The surface that this 72-residue minibinder covers on its target, a bacterial Apea-like HEPN domain-containing protein, is formed by the start of the target's chain and a later stretch of helix and loop. It mixes charged, polar and hydrophobic side chains.

Target sequence: MEKTWASGALELLKHADEHINKEQAFDKRIAFISIDNSVETAIRTFIFMPSSLSKVNFSFKEKDEIGNSFPKMVNLLSEKTSDKIPGIEFSDIEFYHRLRNQLYHDGTGLSVDKNHLEAYRTIGELLLKKLFKIEFNLIILLKTSHFLI

Starting binder: GEEALYRRVMADRRLKELVAKFTLAEIRSLVRLVASPSFDIDAWFDKNLDDPDVSEDTPELVFNIYLNKVLQ

Here is the predicted structure of the unmutated complex.
Amino acid sequence: MEKTWASGALELLKHADEHINKEQAFDKRIAFISIDNSVETAIRTFIFMPSSLSKVNFSFKEKDEIGNSFPKMVNLLSEKTSDKIPGIEFSDIEFYHRLRNQLYHDGTGLSVDKNHLEAYRTIGELLLKKLFKIEFNLIILLKTSHFLI
Amino acid sequence: GEEALYRRVMADRRLKELVAKFTLAEIRSLVRLVASPSFDIDAWFDKNLDDPDVSEDTPELVFNIYLNKVLQ
């Protein structure tokens, strides 16, 4: 397990996992927000990572132009890595980020669809795997699934 | 600024174990380096990443200080 370059994003995903299997709507909302924070952190970390580590060259101008814009950040990653990350649709990431923004606007009453939660968690895991070569333990993955036997 | 960056690094709970591997003087020296307007993360890593005289923890700390600088 590589400990160094993605620790922020990994910790946020682990934080989500502490809540994802709980039945309360509050816990599912916490999990969803933490997954989104993990995804944003992972993408920003990769973009700002030294090119000697990422093997992708992001110019100073490109880094400056994304500012605090999640859509610009995702678009930049997509343009530079579109053929390198099979299994991830960047439009899905933008969709789930908009759902997270709705949680802030609608307050405490909104529940998170379990299927959206699981799908976004999968995207978060794939992103860490593909961008940072993080290997996830299959036993941990099975334990975080609410799959009925 | 340099002092604000230092405080963010020392308060970042995700870095607590990594930071503990360094003296406070070492951390302040690295924060000062990264805080410089002329600091070039790519140039620093090209020079230092595979240097056998540089601890593997040093590039990790430098990168995380840099992230605290640029992700504010």

All structures and outcomes here are computed, not measured. Each variant makes one or more changes to the binder and is compared with the parent sequence, the best design up to that point. The starting binder has no reliably predicted position on the target.

What happens when F45S and V70S replace two hydrophobic residues, in the binder's fourth and fifth helices, whose contacts are unknown?

Prediction: The variant underperforms in silico and is dropped. It cannot be placed reliably either, so no contacts explain the result, though serine offers less nonpolar surface to bury.

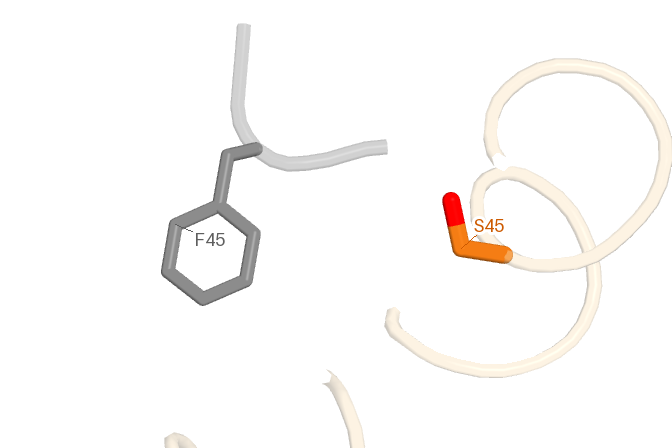
F45S, with the old binder overlaid on the new pose and no target residue near enough to draw; close-ups show old side chains in gray, new ones in orange and target residues in blue. Throughout, dashed lines are the polar contacts of just the one model drawn; the description keeps to bonds found in a majority of the models.

How does Y66L fare, exchanging a fifth-helix tyrosine with no assignable contacts for leucine?

Prediction: It underperforms the parent sequence in silico, and Y66 stays. The binder's position remains uncertain, leaving no structural explanation.

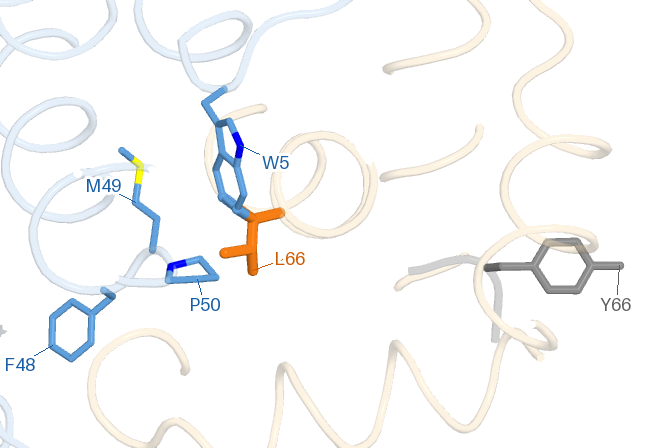
Y66L, with the old binder overlaid on the new pose, beside target W5, F48, M49 and P50.

What does E60H do, putting histidine in place of a fifth-helix glutamate with no known partners?

Prediction: This variant outperforms in silico and becomes the parent sequence. The binder now takes a well-defined position, with H60 against target K3 and W5. A largely neutral ring probably suits the tryptophan and the lysine's hydrocarbon stem better than a carboxylate does.

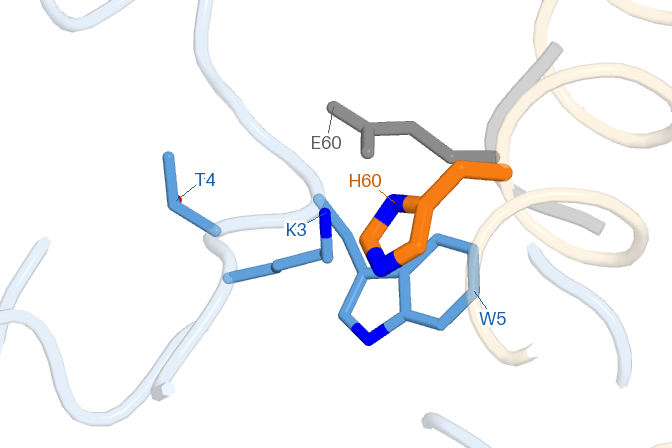
E60H with target K3, T4 and W5.

What follows from Y66F, which removes the hydroxyl from a tyrosine resting on target F48?

Prediction: In silico it underperforms by a wide margin and is discarded. The binder loses its defined position. Since leucine also fared worse here, the site seems to favor the whole tyrosine, although the packing contact alone does not explain why.

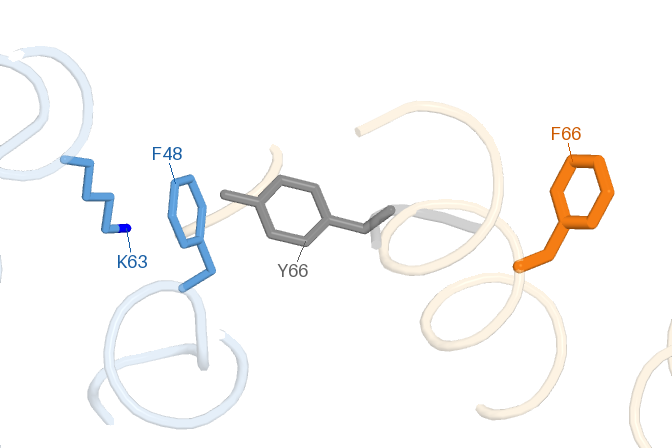
Y66F, overlaid on the parent's pose, with target F48 and K63.

Does it matter if P59L turns a fifth-helix proline that only grazes target W5 into leucine?

Prediction: The variant is about level with its parent in silico and is not adopted. Leucine also just brushes W5, which suggests that this position adds little to the interface.

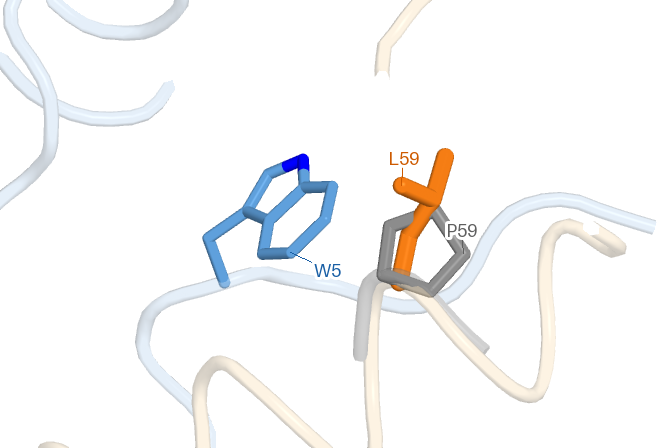
P59L beside target W5.

In the binder's fourth helix, D42 hydrogen-bonds to the backbone of target S51, and L49 lies against target W5 and L53. What comes of D42Q with L49Y?

Prediction: The pair greatly underperforms in silico, and neither is kept. No dependable pose remains. Glutamine may not reproduce the aspartate's bond, or tyrosine may be too bulky for the leucine's place, but the two effects cannot be separated.

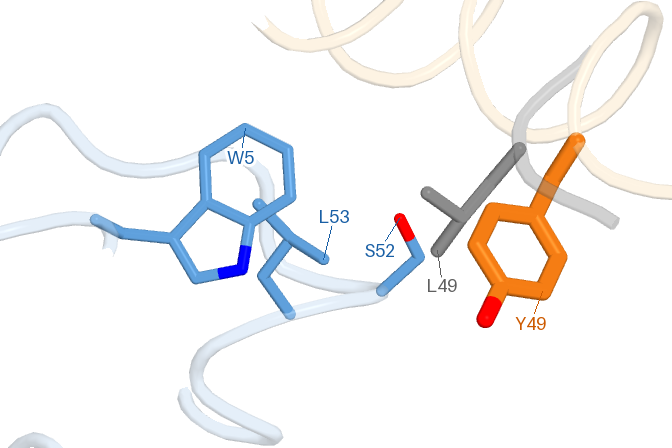
L49Y, overlaid on the parent's pose, with target W5, S52 and L53.

In the fifth helix, binder F63 sits among target W5, T45, M49 and P50, while binder N64 has no lasting contact. How do F63Y and N64D fare together?

Prediction: They outperform by a wide margin in silico, and both enter the parent sequence. Y63 hydrogen-bonds to the backbone of target W5 and nestles against W5, M49, P50 and L53. Binder Y66 also gains a hydrogen bond, to the backbone of target F48. D64 makes no stable contact. Tyrosine plausibly helps by adding a polar anchor while preserving aromatic packing, but neither change is tested alone.

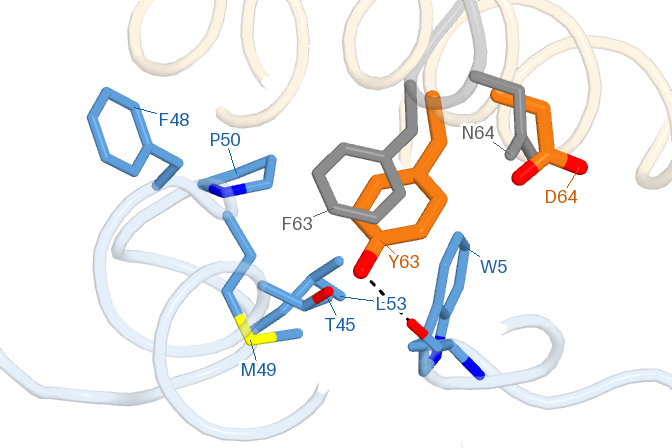
F63Y and N64D with target W5, T45, F48, M49, P50 and L53.

What if I41V shortens a fourth-helix residue touching target P50, while P59L replaces the proline that skims target W5?

Prediction: The combination outperforms its parent in silico, and both changes carry forward. V41 still meets P50, L59 still only skims W5, and binder L49 gains contact with target S52. The smaller valine may let the fourth helix settle closer. P59L alone made little difference, which points toward I41V, though that comparison used an earlier parent.

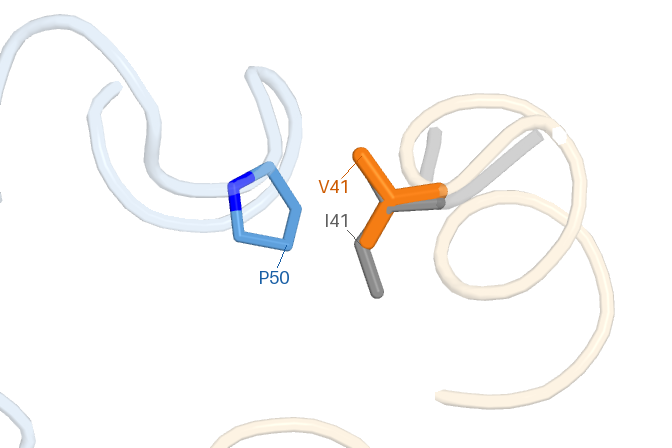
I41V beside target P50.

Binder L24, in the third helix, has no regular target contact, and binder E56, in the fifth, just reaches target K3. What is the effect of L24D with E56D?

Prediction: Performance in silico is about the same, so the parent sequence stands. D24 finds no steady partner, while D56 forms a salt bridge with K3. Water competes for exposed charges, which may be why the new pairing brings no evident gain.

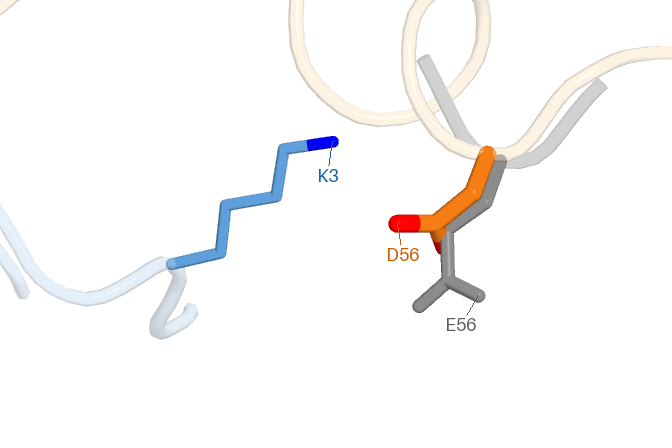
E56D beside target K3.

How does the binder respond to H60I, at a histidine lying against target K3, T4 and W5?

Prediction: The variant underperforms in silico, and H60 is retained. Isoleucine contacts target M1, T4 and W5 but not K3, and binder D57 loses its salt bridge to that lysine. Histidine may help hold K3 in place for D57 in a way that a branched hydrocarbon does not.

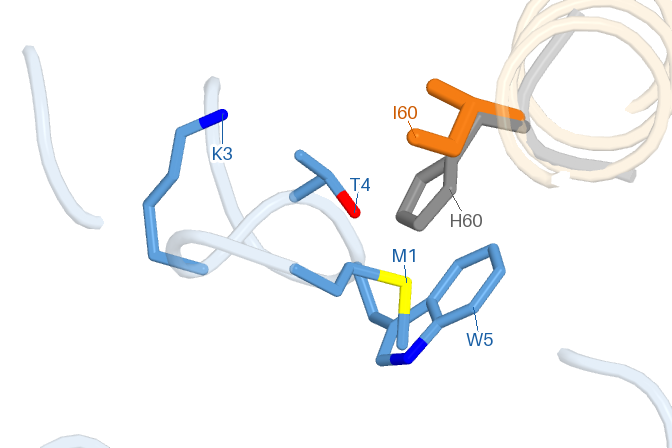
H60I with target M1, K3, T4 and W5.

What does E56D do by itself, shortening the glutamate that lightly touches target K3?

Prediction: It roughly matches the parent sequence in silico and is not kept. This time the aspartate only grazes K3, suggesting that its salt bridge is marginal.

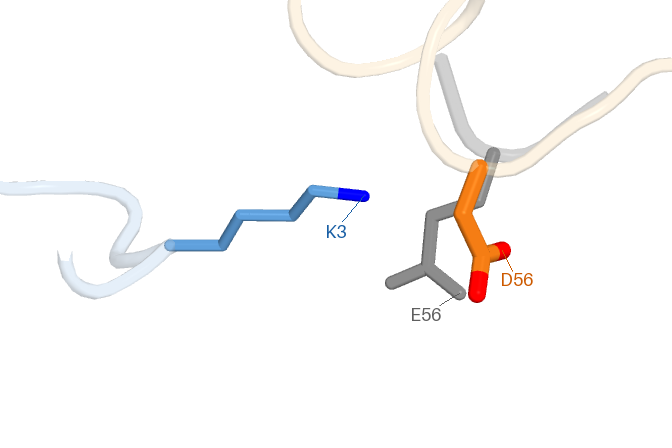
E56D and the neighboring target K3.

What about L24D with N68H, at third- and fifth-helix positions that have no persistent contact with the target?

Prediction: The two designs are about even in silico, and the parent stays. Neither new side chain engages the target consistently, which probably explains the tolerance for such different chemistry.

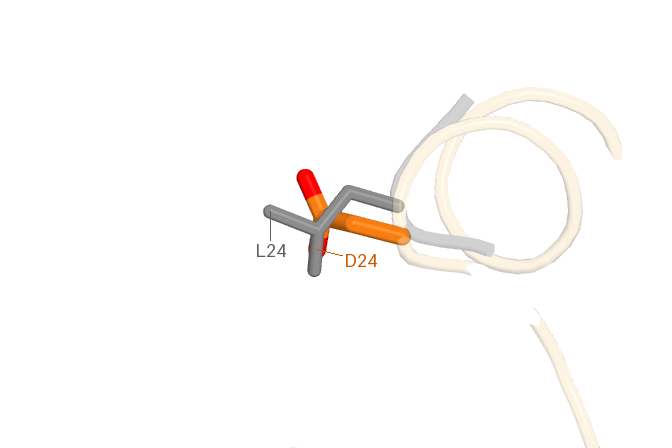
L24D, with no target residue near enough to draw.

Binder R14, in the second helix, hydrogen-bonds to target S7, lies along G8 and E11, and forms a salt bridge with E11. Binder Y63 bonds to the target's W5 backbone and touches W5, M49, P50 and L53. What happens with R14S and Y63F?

Prediction: This variant underperforms heavily in silico and is set aside. S14 still touches S7 and E11 but makes neither polar interaction. F63 keeps the ring's contacts and adds target T45, yet lacks the backbone bond. Packing alone apparently cannot replace these polar links, though each change's share of the loss is unknown.

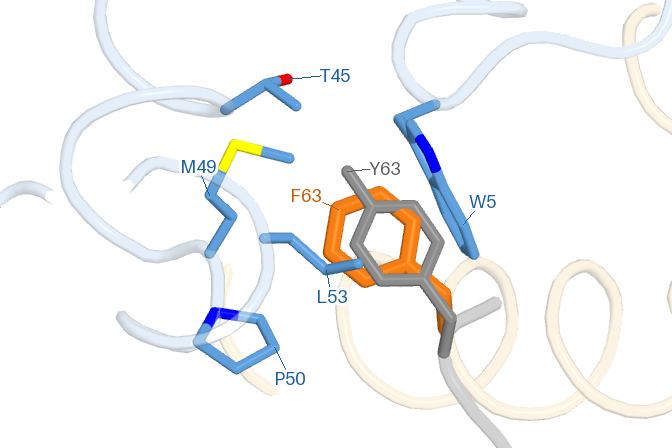
Y63F with target W5, T45, M49, P50 and L53.

What results from R14S with H60D, replacing the arginine that engages target S7, G8 and E11 and the histidine beside target K3, T4 and W5?

Prediction: The pair underperforms severely in silico, leaving the parent unchanged. The binder can no longer be placed with confidence. Serine cannot pair with E11 as a charge, and aspartate may suit position 60 as poorly as the original glutamate seemed to. Either or both could be responsible.

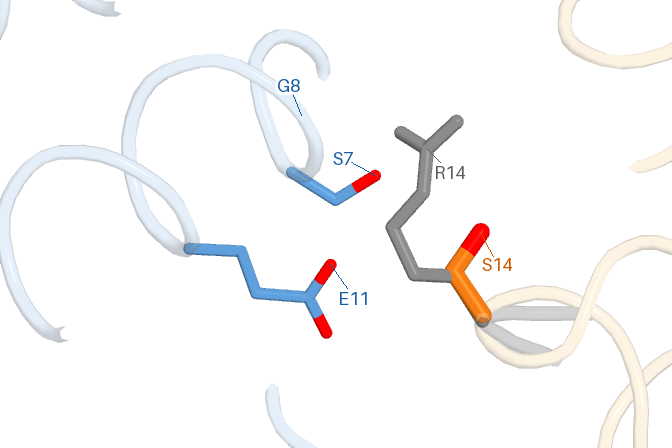
R14S, overlaid on the parent's pose, with target S7, G8 and E11.

How does F45Y fare, adding a hydroxyl to the fourth-helix ring that rests against target P50 and L53?

Prediction: It underperforms by a large margin in silico, so F45 stays. No reliable pose is found. The hydroxyl probably crowds this nonpolar patch or is buried without a partner, unlike that of binder Y63, which reaches the target's backbone.

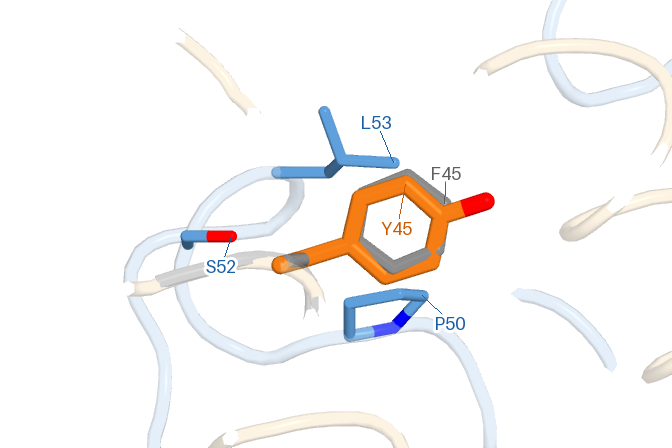
F45Y, overlaid on the parent's pose, with target P50, S52 and L53.

Binder V19, in the second helix, makes no sustained contact, and binder E56 sits at the edge of target K3. What do V19R and E56D do?

Prediction: The variant performs on a par with its parent in silico and is not adopted. R19 has no steady partner, and D56 forms a salt bridge with K3, again without apparent benefit.

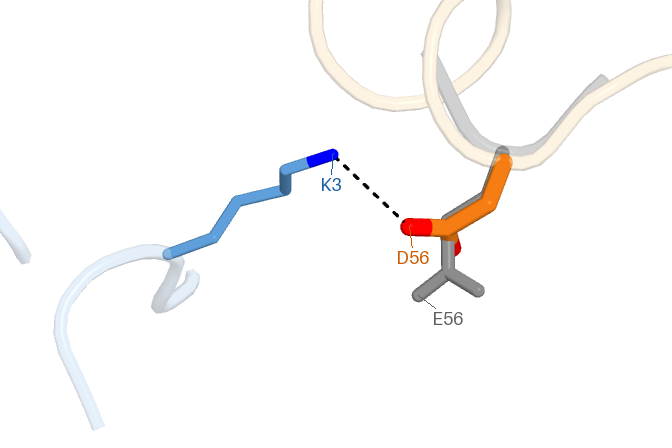
E56D next to target K3.

What if R14Y replaces the arginine bonded to target S7 and E11, while F45L replaces the ring against target P50 and L53?

Prediction: In silico the variant greatly underperforms, and both changes are discarded. Its position on the target is uncertain. Tyrosine lacks the positive charge that complements E11, and leucine may fill the hydrophobic patch less well than phenylalanine, but neither cause is isolated.

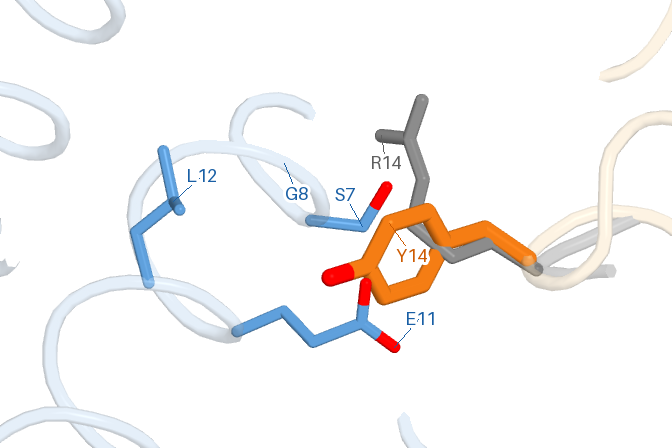
R14Y, overlaid on the parent's pose, with target S7, G8, E11 and L12.

The best design overall carries I41V, P59L, E60H, F63Y and N64D. It far outperforms the starting binder in silico, and its interface is predicted with confidence.

Final sequence: GEEALYRRVMADRRLKELVAKFTLAEIRSLVRLVASPSFDVDAWFDKNLDDPDVSEDTLHLVYDIYLNKVLQ

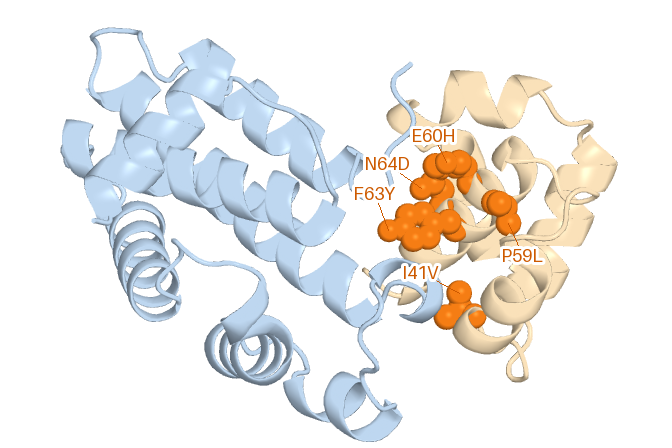
The final complex, with the target in pale blue, the binder in pale orange and side chains that differ from the start as orange spheres.

What does this target want from a binder?

The predictions favor hydrophobic coverage of target W5, F48, M49, P50 and L53, secured by hydrogen bonds to the target's backbone. In the binder's fifth helix, that means tyrosines at 63 and 66, bonding to W5 and F48 respectively. Nonpolar side chains extend the contact, with binder L67 on target T45, V70 on target F48, and L71 on target R44 and F48. In the fourth helix, the favored arrangement has a compact V41 against target P50, F45 across target P50 and L53, L49 against target S52 and L53, and D42 bonded to the target's S51 backbone.

Near the start of the target's chain, the predictions favor histidine at binder position 60, against target K3, T4 and W5, with binder D57 pairing with K3. They also appear to favor arginine at 14 for target S7 and E11, although it is only ever changed alongside another residue. Binder K21 lies near the like-charged target K3, a possible repulsion that no variant tests.

Binder positions 19, 24, 56, 59 and 68 tolerate the changes tried. The predictions weigh against adding a hydroxyl at 45, replacing the tyrosine at 66, and putting an acidic residue or isoleucine at 60. On the less direct evidence of paired changes, they also favor leaving R14, D42, L49 and Y63 in place.